# Reshaping a minibinder for the xmas PCI domain

The target is the PCI domain of the protein xmas from Drosophila melanogaster.

Target sequence: DSKINAENLTKCLQTLKYMYHDLRIKGVPCPKEAEFRGYIVLLNLADANFLWDIGQLPAELQSCPEVRQAIQFYLALQDTNFVRFFQLLADKDTSYLSACILVNYFTRLRVLGLHRLIQAYRSPRKDEVSSLPLSYIAELLSFASEQEAADFVQHYGLQINEAGRVVLSRMHTVETEYKLPRQY

Starting minibinder sequence: SEEEAMILRLIIDLGYWVEDRSEEERFEYYDAKQEYLRTGDPKPLIDFAKKFRKEHGEKNLFR

A model of the two together, with the target as the first chain:
């Protein structure tokens, strides 16, 4: 259901992208173009080659708030900057449609982010046990609750000790990605 | 603070980049990070980062 809706949204936005390109060449005014250009950028956050397409946008569009926000998300995702990504989501008025697009990146960023946190905080010495507070992980990966963060880290094979700290170990290879809980 | 956020980003990036380095370099990173966490003084970590960049090139490791 959500995959079908996202696929139709992508097709619609790609069609509008082509149409707006043609109209701009012809000099026809398009009052909603900045909003839709922003959505197109958000649909392509994971495509490293899309930076060229962003660079081809007219300067006036690049200065519009919707496009500027989308570019900030693009740069954050390309740099695997999960802290910045989730801060952008929290600190900005994000339209409902933008949020629907951005949600598709959450699990990817959270998996990459957890892996990076383990690499950064885990002791390289074999006889040392490292841990992080669950609340800290929940905050950095922008989980709605500590329980949601607990479910996530345990899905990837990490243990939570009696003090409520996540013991840092290698993440397990899993057969299925963590599924986001229903938002509503 | 802004300084603390920058140091957190540095920690995360360095941890990622030292993962496939020698055991000695990983120990050096970890010890510098633990010193920062213990004292609040980021100097050992910044010094490590400068040395690491010099030895392994100037790729945008810290963007």
């Amino acid at each position: 259901d959500s995959k079908i809706n996202a696929e139709n949204l992508t097709k619609c936005l790609q069609t509008l992208k082509y149409m707006y390109h043609d109209l701009r060449i012809k000099g026809v005014p398009c009052p909603k173009e900045a909003e839709f250009r922003g959505y197109i950028v958000l649909l392509n956050l994971a495509d490293a080659n899309f930076l060229w397409d962003i660079g081809q946008l007219p300067a006036e569009l690049q200065s519009c708030p919707e496009v500027r926000q989308a570019i900030q998300f693009y740069l954050a995702l390309q740099d695997t900057n999960f802290v910045r990504f989730f801060q952008l989501l929290a600190d900005k008025d994000t339209s409902y449609l933008s949020a629907c697009i951005l949600v598709n990146y959450f699990t990817r960023l959270r998996v990459l982010g957890l892996h990076r946190l383990i690499q950064a905080y885990r002791s390289p010495r074999k006889d040392e046990v490292s841990s992080l507070p669950l609340s800290y992980i929940a905050e950095l990966l922008s989980f709605a609750s500590e329980q949601e963060a607990a479910d996530f880290v345990q899905h990837y094979g990490l243990q939570i000790n009696e003090a409520g700290r996540v013991v840092l170990s290698r993440m397990h290879t899993v057969e299925t990605e963590y599924k986001l809980p229903r938002q509503y | 603070s802004e300084e603390e956020a920058m140091i957190l980003r540095l920690i995360i990036d360095l941890g990622y980049w030292v993962e496939d380095r020698s055991e000695e370099e990983r120990f050096e990173y970890y010890d510098a990070k633990q010193e920062y966490l213990r004292t609040g003084d980021p100097k050992p970590l910044i010094d490590f980062a400068k040395k690491f960049r010099k030895e392994h090139g100037e790729k945008n490791l810290f963007r």

All structures and binding effects described here are computed predictions, and none is an experimental measurement.

## Helix 2 and the target's Ala120–Arg125 segment

What does Phe27→Lys do in binder helix 2, where the phenylalanine rests against the target's Pro124 and Arg125?

The variant scores below the starting design, which stays the incumbent, the best design so far. The model cannot place it reliably on the target. Lysine gives up a flat ring and brings a positive charge toward Arg125, and either could be the cost.

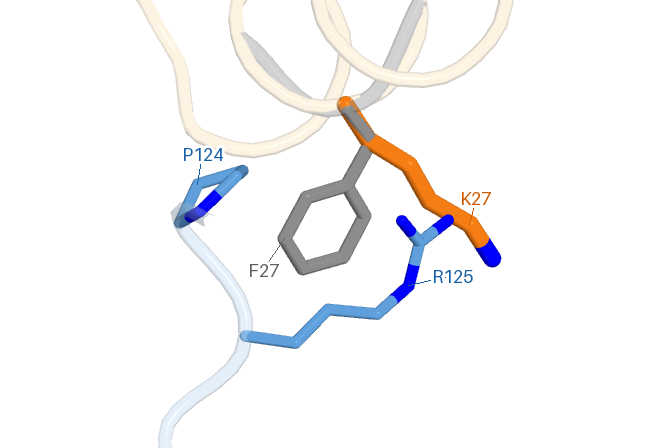
Phe27→Lys laid onto the earlier pose, with the old side chain in gray, the new one in orange and the target's Pro124 and Arg125 in blue. Here and below, any dashes link polar atoms that lie close in one sampled model; the description keeps to bonds found in a majority of the models.

How does Phe27→Tyr fare beside the same two target residues?

It also comes out behind in the prediction, with no dependable binding mode. Tyrosine keeps the ring and adds only a hydroxyl, so the original contacts do not explain the drop.

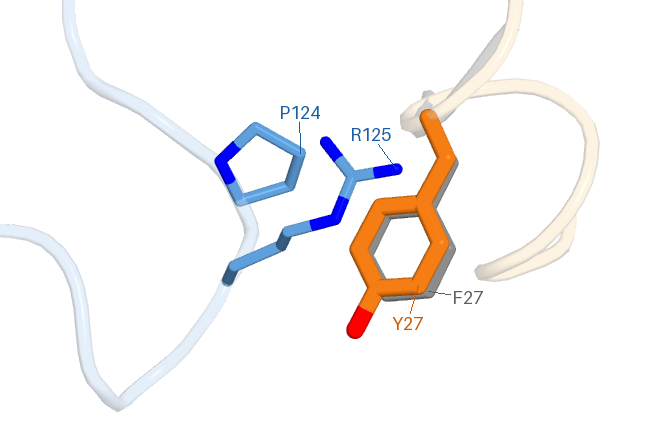
Phe27→Tyr beside the target's Pro124 and Arg125.

What follows from Tyr29→Trp, given that this binder tyrosine touches the target's Ala120 and hydrogen-bonds to its backbone?

The mutation is predicted to destabilize the complex, and the binder's position becomes uncertain. Tryptophan is bulkier and has no hydroxyl, so it probably cannot reproduce the geometry of that hydrogen bond.

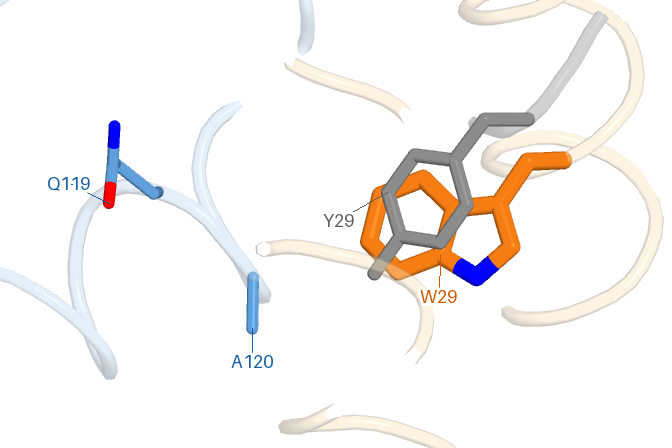
Tyr29→Trp near the target's Gln119 and Ala120.

## Contacts across both helices

What about Ile11→Val + Phe27→Leu, which shortens a helix 1 residue grazing the target's Ala120 and Tyr121 and replaces the ring on its Pro124 and Arg125?

This variant is expected to be a weaker binder than the incumbent, and no convincing arrangement emerges. Both new side chains are hydrophobic but smaller, so they may cover less of the target. Their separate effects are unknown.

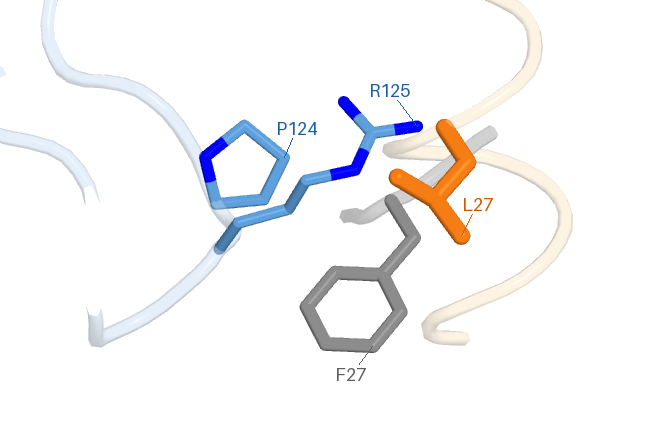
Phe27→Leu with the target's Pro124 and Arg125.

Binder Tyr16 lies against the target's Arg116, and binder Lys33 against its Ala120. What comes of Tyr16→Asn + Lys33→Leu?

The pair scores about level with the incumbent and is not kept. The binder docks differently, however: Asn16 has no consistent partner, while Leu33 meets the target's Cys12, Thr15 and Leu16. A similar result can thus hide a different interface, and it says little about how either mutation suits the original site.

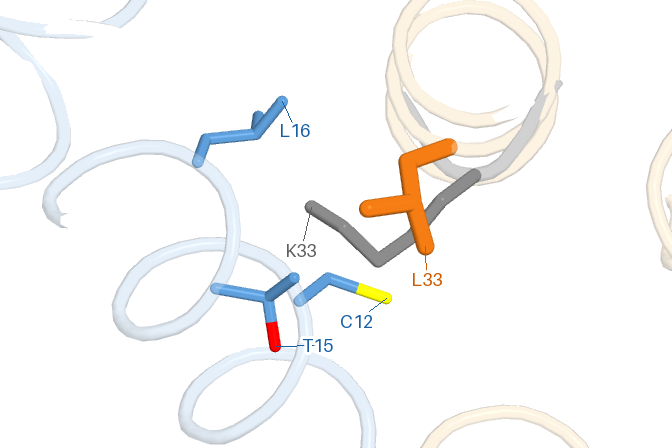
Lys33→Leu by the target's Cys12, Thr15 and Leu16, with the old binder laid onto the new pose.

How does the design respond to Tyr16→His + Tyr30→Asp, which replaces one tyrosine on the target's Arg116 and another along its Arg122, Ser123 and Pro124?

It falls behind in the prediction, and the model finds no clear placement. A short, charged aspartate seems a poor substitute for a ring spread along that loop, though His16 may share the blame.

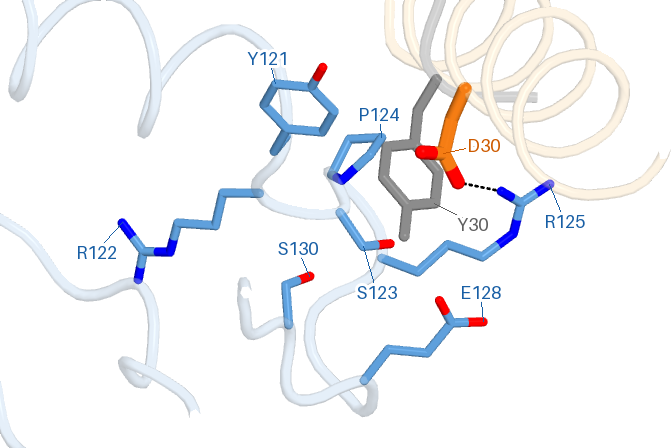
Tyr30→Asp with the target's Tyr121 through Arg125, Glu128 and Ser130.

Binder Arg9 hydrogen-bonds to the target's Asn81 and the backbone of its Asp79. What happens with Arg9→His + Phe27→Tyr, which also alters the ring on target Pro124 and Arg125?

Together they are predicted to destabilize the complex, leaving no trustworthy contacts to inspect. Histidine may be too short to make arginine's hydrogen bonds, but Tyr27 alone already sets this design back, so the part His9 plays is unclear.

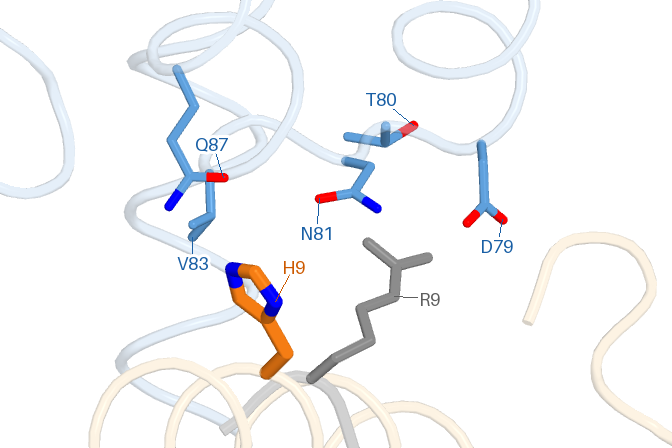
Arg9→His near the target's Asp79, Thr80, Asn81, Val83 and Gln87.

Where does Tyr30→Asp + Arg63→His lead, changing the ring along target Arg122 to Pro124 and the binder's terminal residue, which just brushes target Asp79?

The variant scores below the incumbent and cannot be positioned with confidence. Because Arg63 makes so little contact and both pairs containing Asp30 lose, the aspartate is the likelier cause, although it is not tested alone.

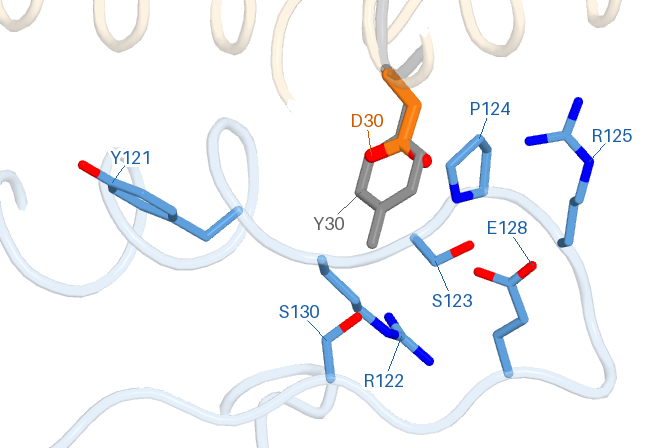
Tyr30→Asp laid onto the earlier pose, with the target's Tyr121 through Arg125, Glu128 and Ser130.

And Tyr30→Gln by itself, along that same target loop?

A weaker binder is expected, again without a well-defined docking. This mutation isolates position 30 and adds no charge, which suggests that the loop favors the broad surface of tyrosine over a smaller polar side chain.

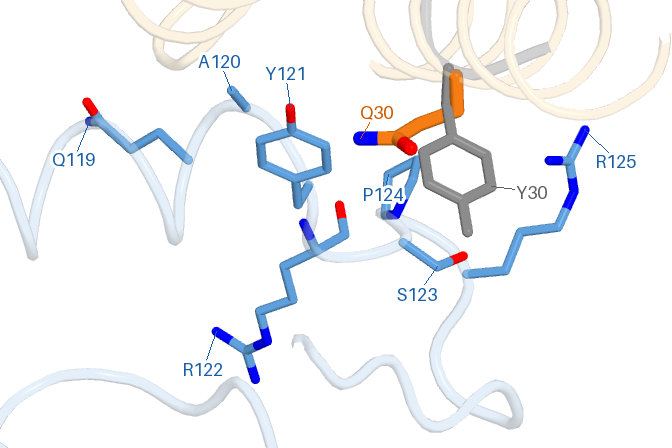
Tyr30→Gln laid onto the earlier pose, with the target's Gln119 through Arg125.

## Helix 1 and the surface around target Asp79 and Arg116

What is the effect of Arg9→Tyr, where the arginine bonds to the target's Asp79 backbone and both touches and bonds to its Asn81?

The prediction puts it behind the incumbent and leaves its binding mode unresolved. Like histidine, tyrosine lacks arginine's flexible reach and multiple hydrogen-bond donors, which probably suit this polar, acidic patch.

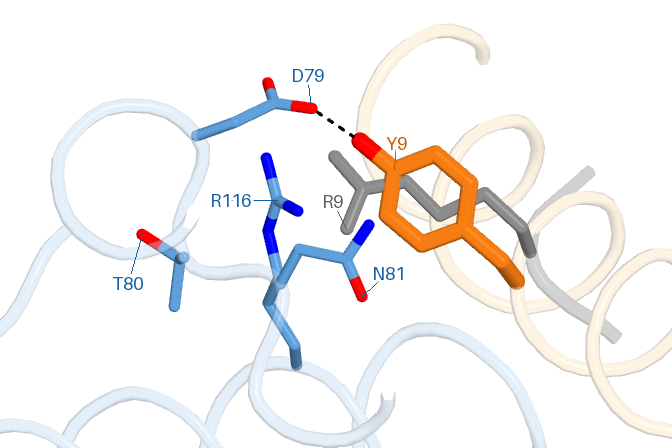
Arg9→Tyr among the target's Asp79, Thr80, Asn81 and Arg116.

What does Tyr16→Arg change, at the spot where the binder's ring leans on the target's Arg116?

This variant scores far above the starting design and becomes the incumbent. Arg16 still lies against Arg116, bringing two positive charges close together. Elsewhere, binder Ile11 now presses on target Tyr121, and binder Arg9 loses its hydrogen bond to the Asp79 backbone. Arginines can stack through their flat ends despite their like charges, which may make the pairing tolerable, but the contacts do not explain so large a gain.

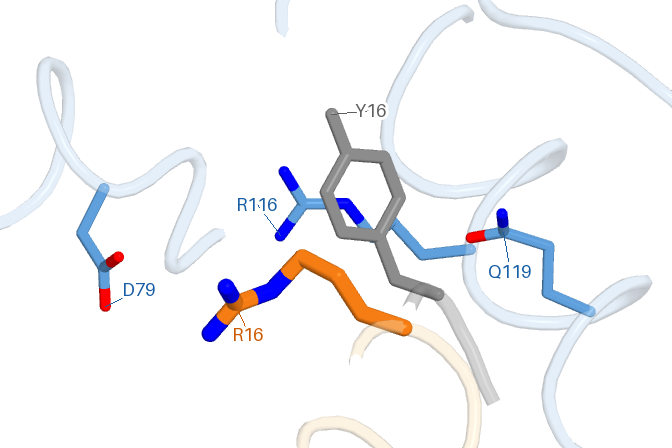
Tyr16→Arg with the target's Asp79, Arg116 and Gln119.

With Arg16 in place, how does Ile12→Leu + Phe27→Tyr do, where the isoleucine touches target Phe82 and Arg116 and the phenylalanine covers target Pro124 and Arg125?

The pair is predicted to stabilize the complex greatly, and both mutations are carried forward. Leu12 keeps both partners and also reaches target Leu117, a contact Ile12 makes in the starting design but not after Tyr16→Arg. Tyr27 stays on Pro124 and Arg125. Binder Arg9 gains a salt bridge to target Asp79 and binder Tyr30 a hydrogen bond to target Glu128, while binder Glu19 loses one to target Gln119.

Leucine branches farther from the backbone than isoleucine and generally favors helices, so it may fit this partly hydrophobic patch better. Still, neither mutation can claim the credit alone. Tyr27 loses in the starting design, and here it could be helping or merely tolerated.

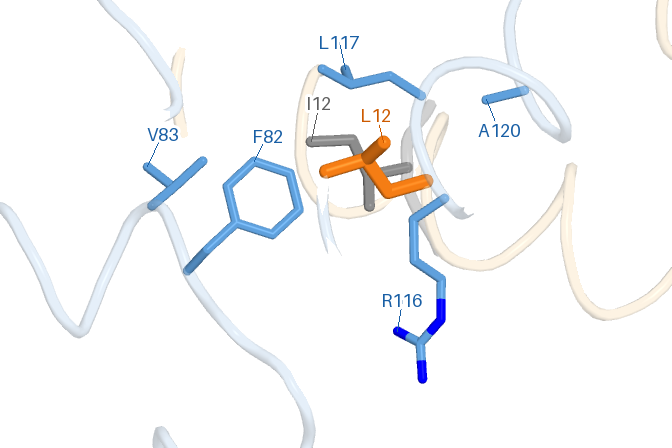
Ile12→Leu among the target's Phe82, Val83, Arg116, Leu117 and Ala120.

## Positions facing target Gln119 to Tyr121

Gly15 in binder helix 1 only skims the target's Gln119 and Ala120. What does Gly15→Tyr bring?

It comes out far behind the incumbent in the prediction, and the model no longer settles on a placement. Glycine probably lets the helix approach the target closely, leaving too little room for a large ring.

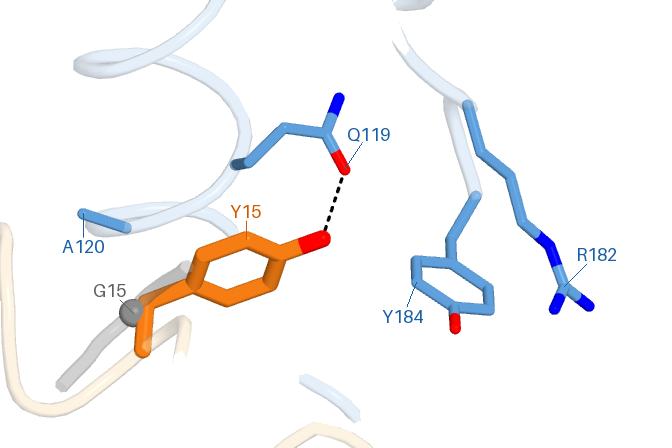
Gly15→Tyr near the target's Gln119, Ala120, Arg182 and Tyr184.

How about Leu37→Arg + Glu58→Pro, replacing a helix 2 leucine that sits on target Tyr121 and a binder loop residue with no regular target contact?

The result is expected to be a much weaker binder, so the incumbent stays. Arg37 gives up the Tyr121 contact and lies near the target's positively charged Arg165, while Pro58 has no steady partner either. Binder Tyr30 loses its bond to target Glu128, and binder Lys33 comes off target Ala120. Trading hydrophobic packing for charge repulsion is a plausible cause, though proline could also alter the binder's loop.

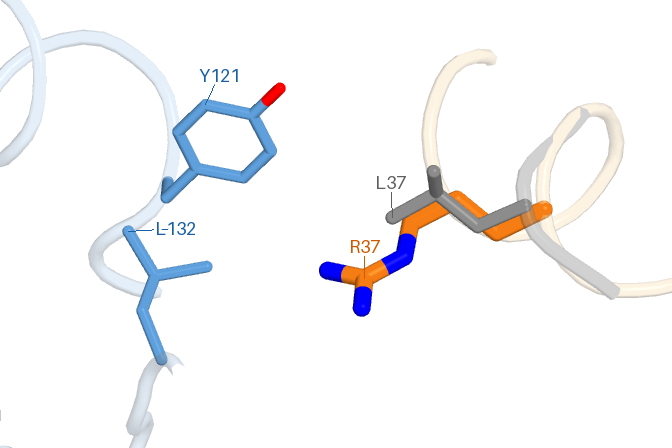
Leu37→Arg beside the target's Tyr121 and Leu132.

What happens with Gly15→Ala, which adds a methyl group where the glycine lightly meets target Gln119 and Ala120?

The variant scores below the incumbent, though by less than Gly15→Tyr. Ala15 rests on both target residues, binder Glu19 gains a backbone hydrogen bond with target Tyr184, and binder Tyr29 settles against Ala120. However, binder Ile11 loses its packing on target Tyr121, and binder Tyr30 its bond to target Glu128. Even a methyl seems to shift the fit, at a cost the new contacts do not repay.

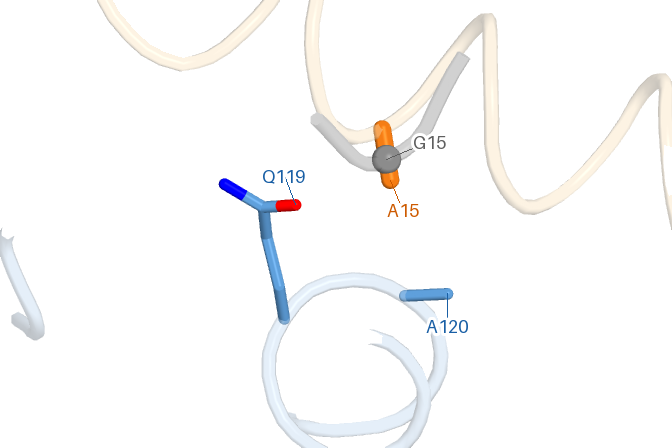
Gly15→Ala with the target's Gln119 and Ala120.

## The whole interface

The best design carries Ile12→Leu + Tyr16→Arg + Phe27→Tyr. It scores far above the start, and its interface is predicted with confidence.

Final sequence: SEEEAMILRLILDLGRWVEDRSEEERYEYYDAKQEYLRTGDPKPLIDFAKKFRKEHGEKNLFR

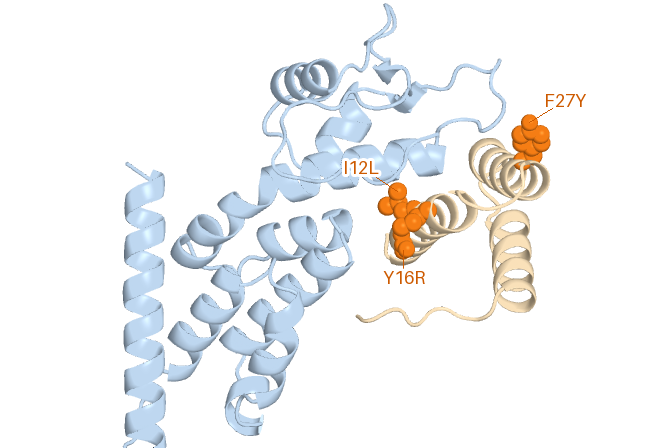
The final complex, with the target in pale blue, the binder in pale orange and the side chains that differ from the start as orange spheres.

What does this target want from a binder?

On helix 1, the predictions favor a long, positive hydrogen-bond donor, Arg9, beside target Asp79 and Asn81. They also favor hydrophobic side chains nearby: Leu8 on target Leu140, Ile11 on target Tyr121, and Leu12 on target Phe82, Arg116 and Leu117. Binder Arg16 gives the only gain traced to a single mutation, despite its like-charged neighbor, and position 15 does best as glycine.

On helix 2, they favor aromatic rings at positions 27 and 30 along the target's Arg122–Arg125 loop, with Tyr29 bonding to the backbone of target Ala120. Binder Asp31 pairs with target Arg125, though no variant tests it, and binder Lys33 and Leu37 cover target Tyr121.

The predictions argue against adding bulk at binder positions 15 and 29, putting rings at 9, and removing the rings at 27 and 30. A positive charge at 37 is probably best avoided too.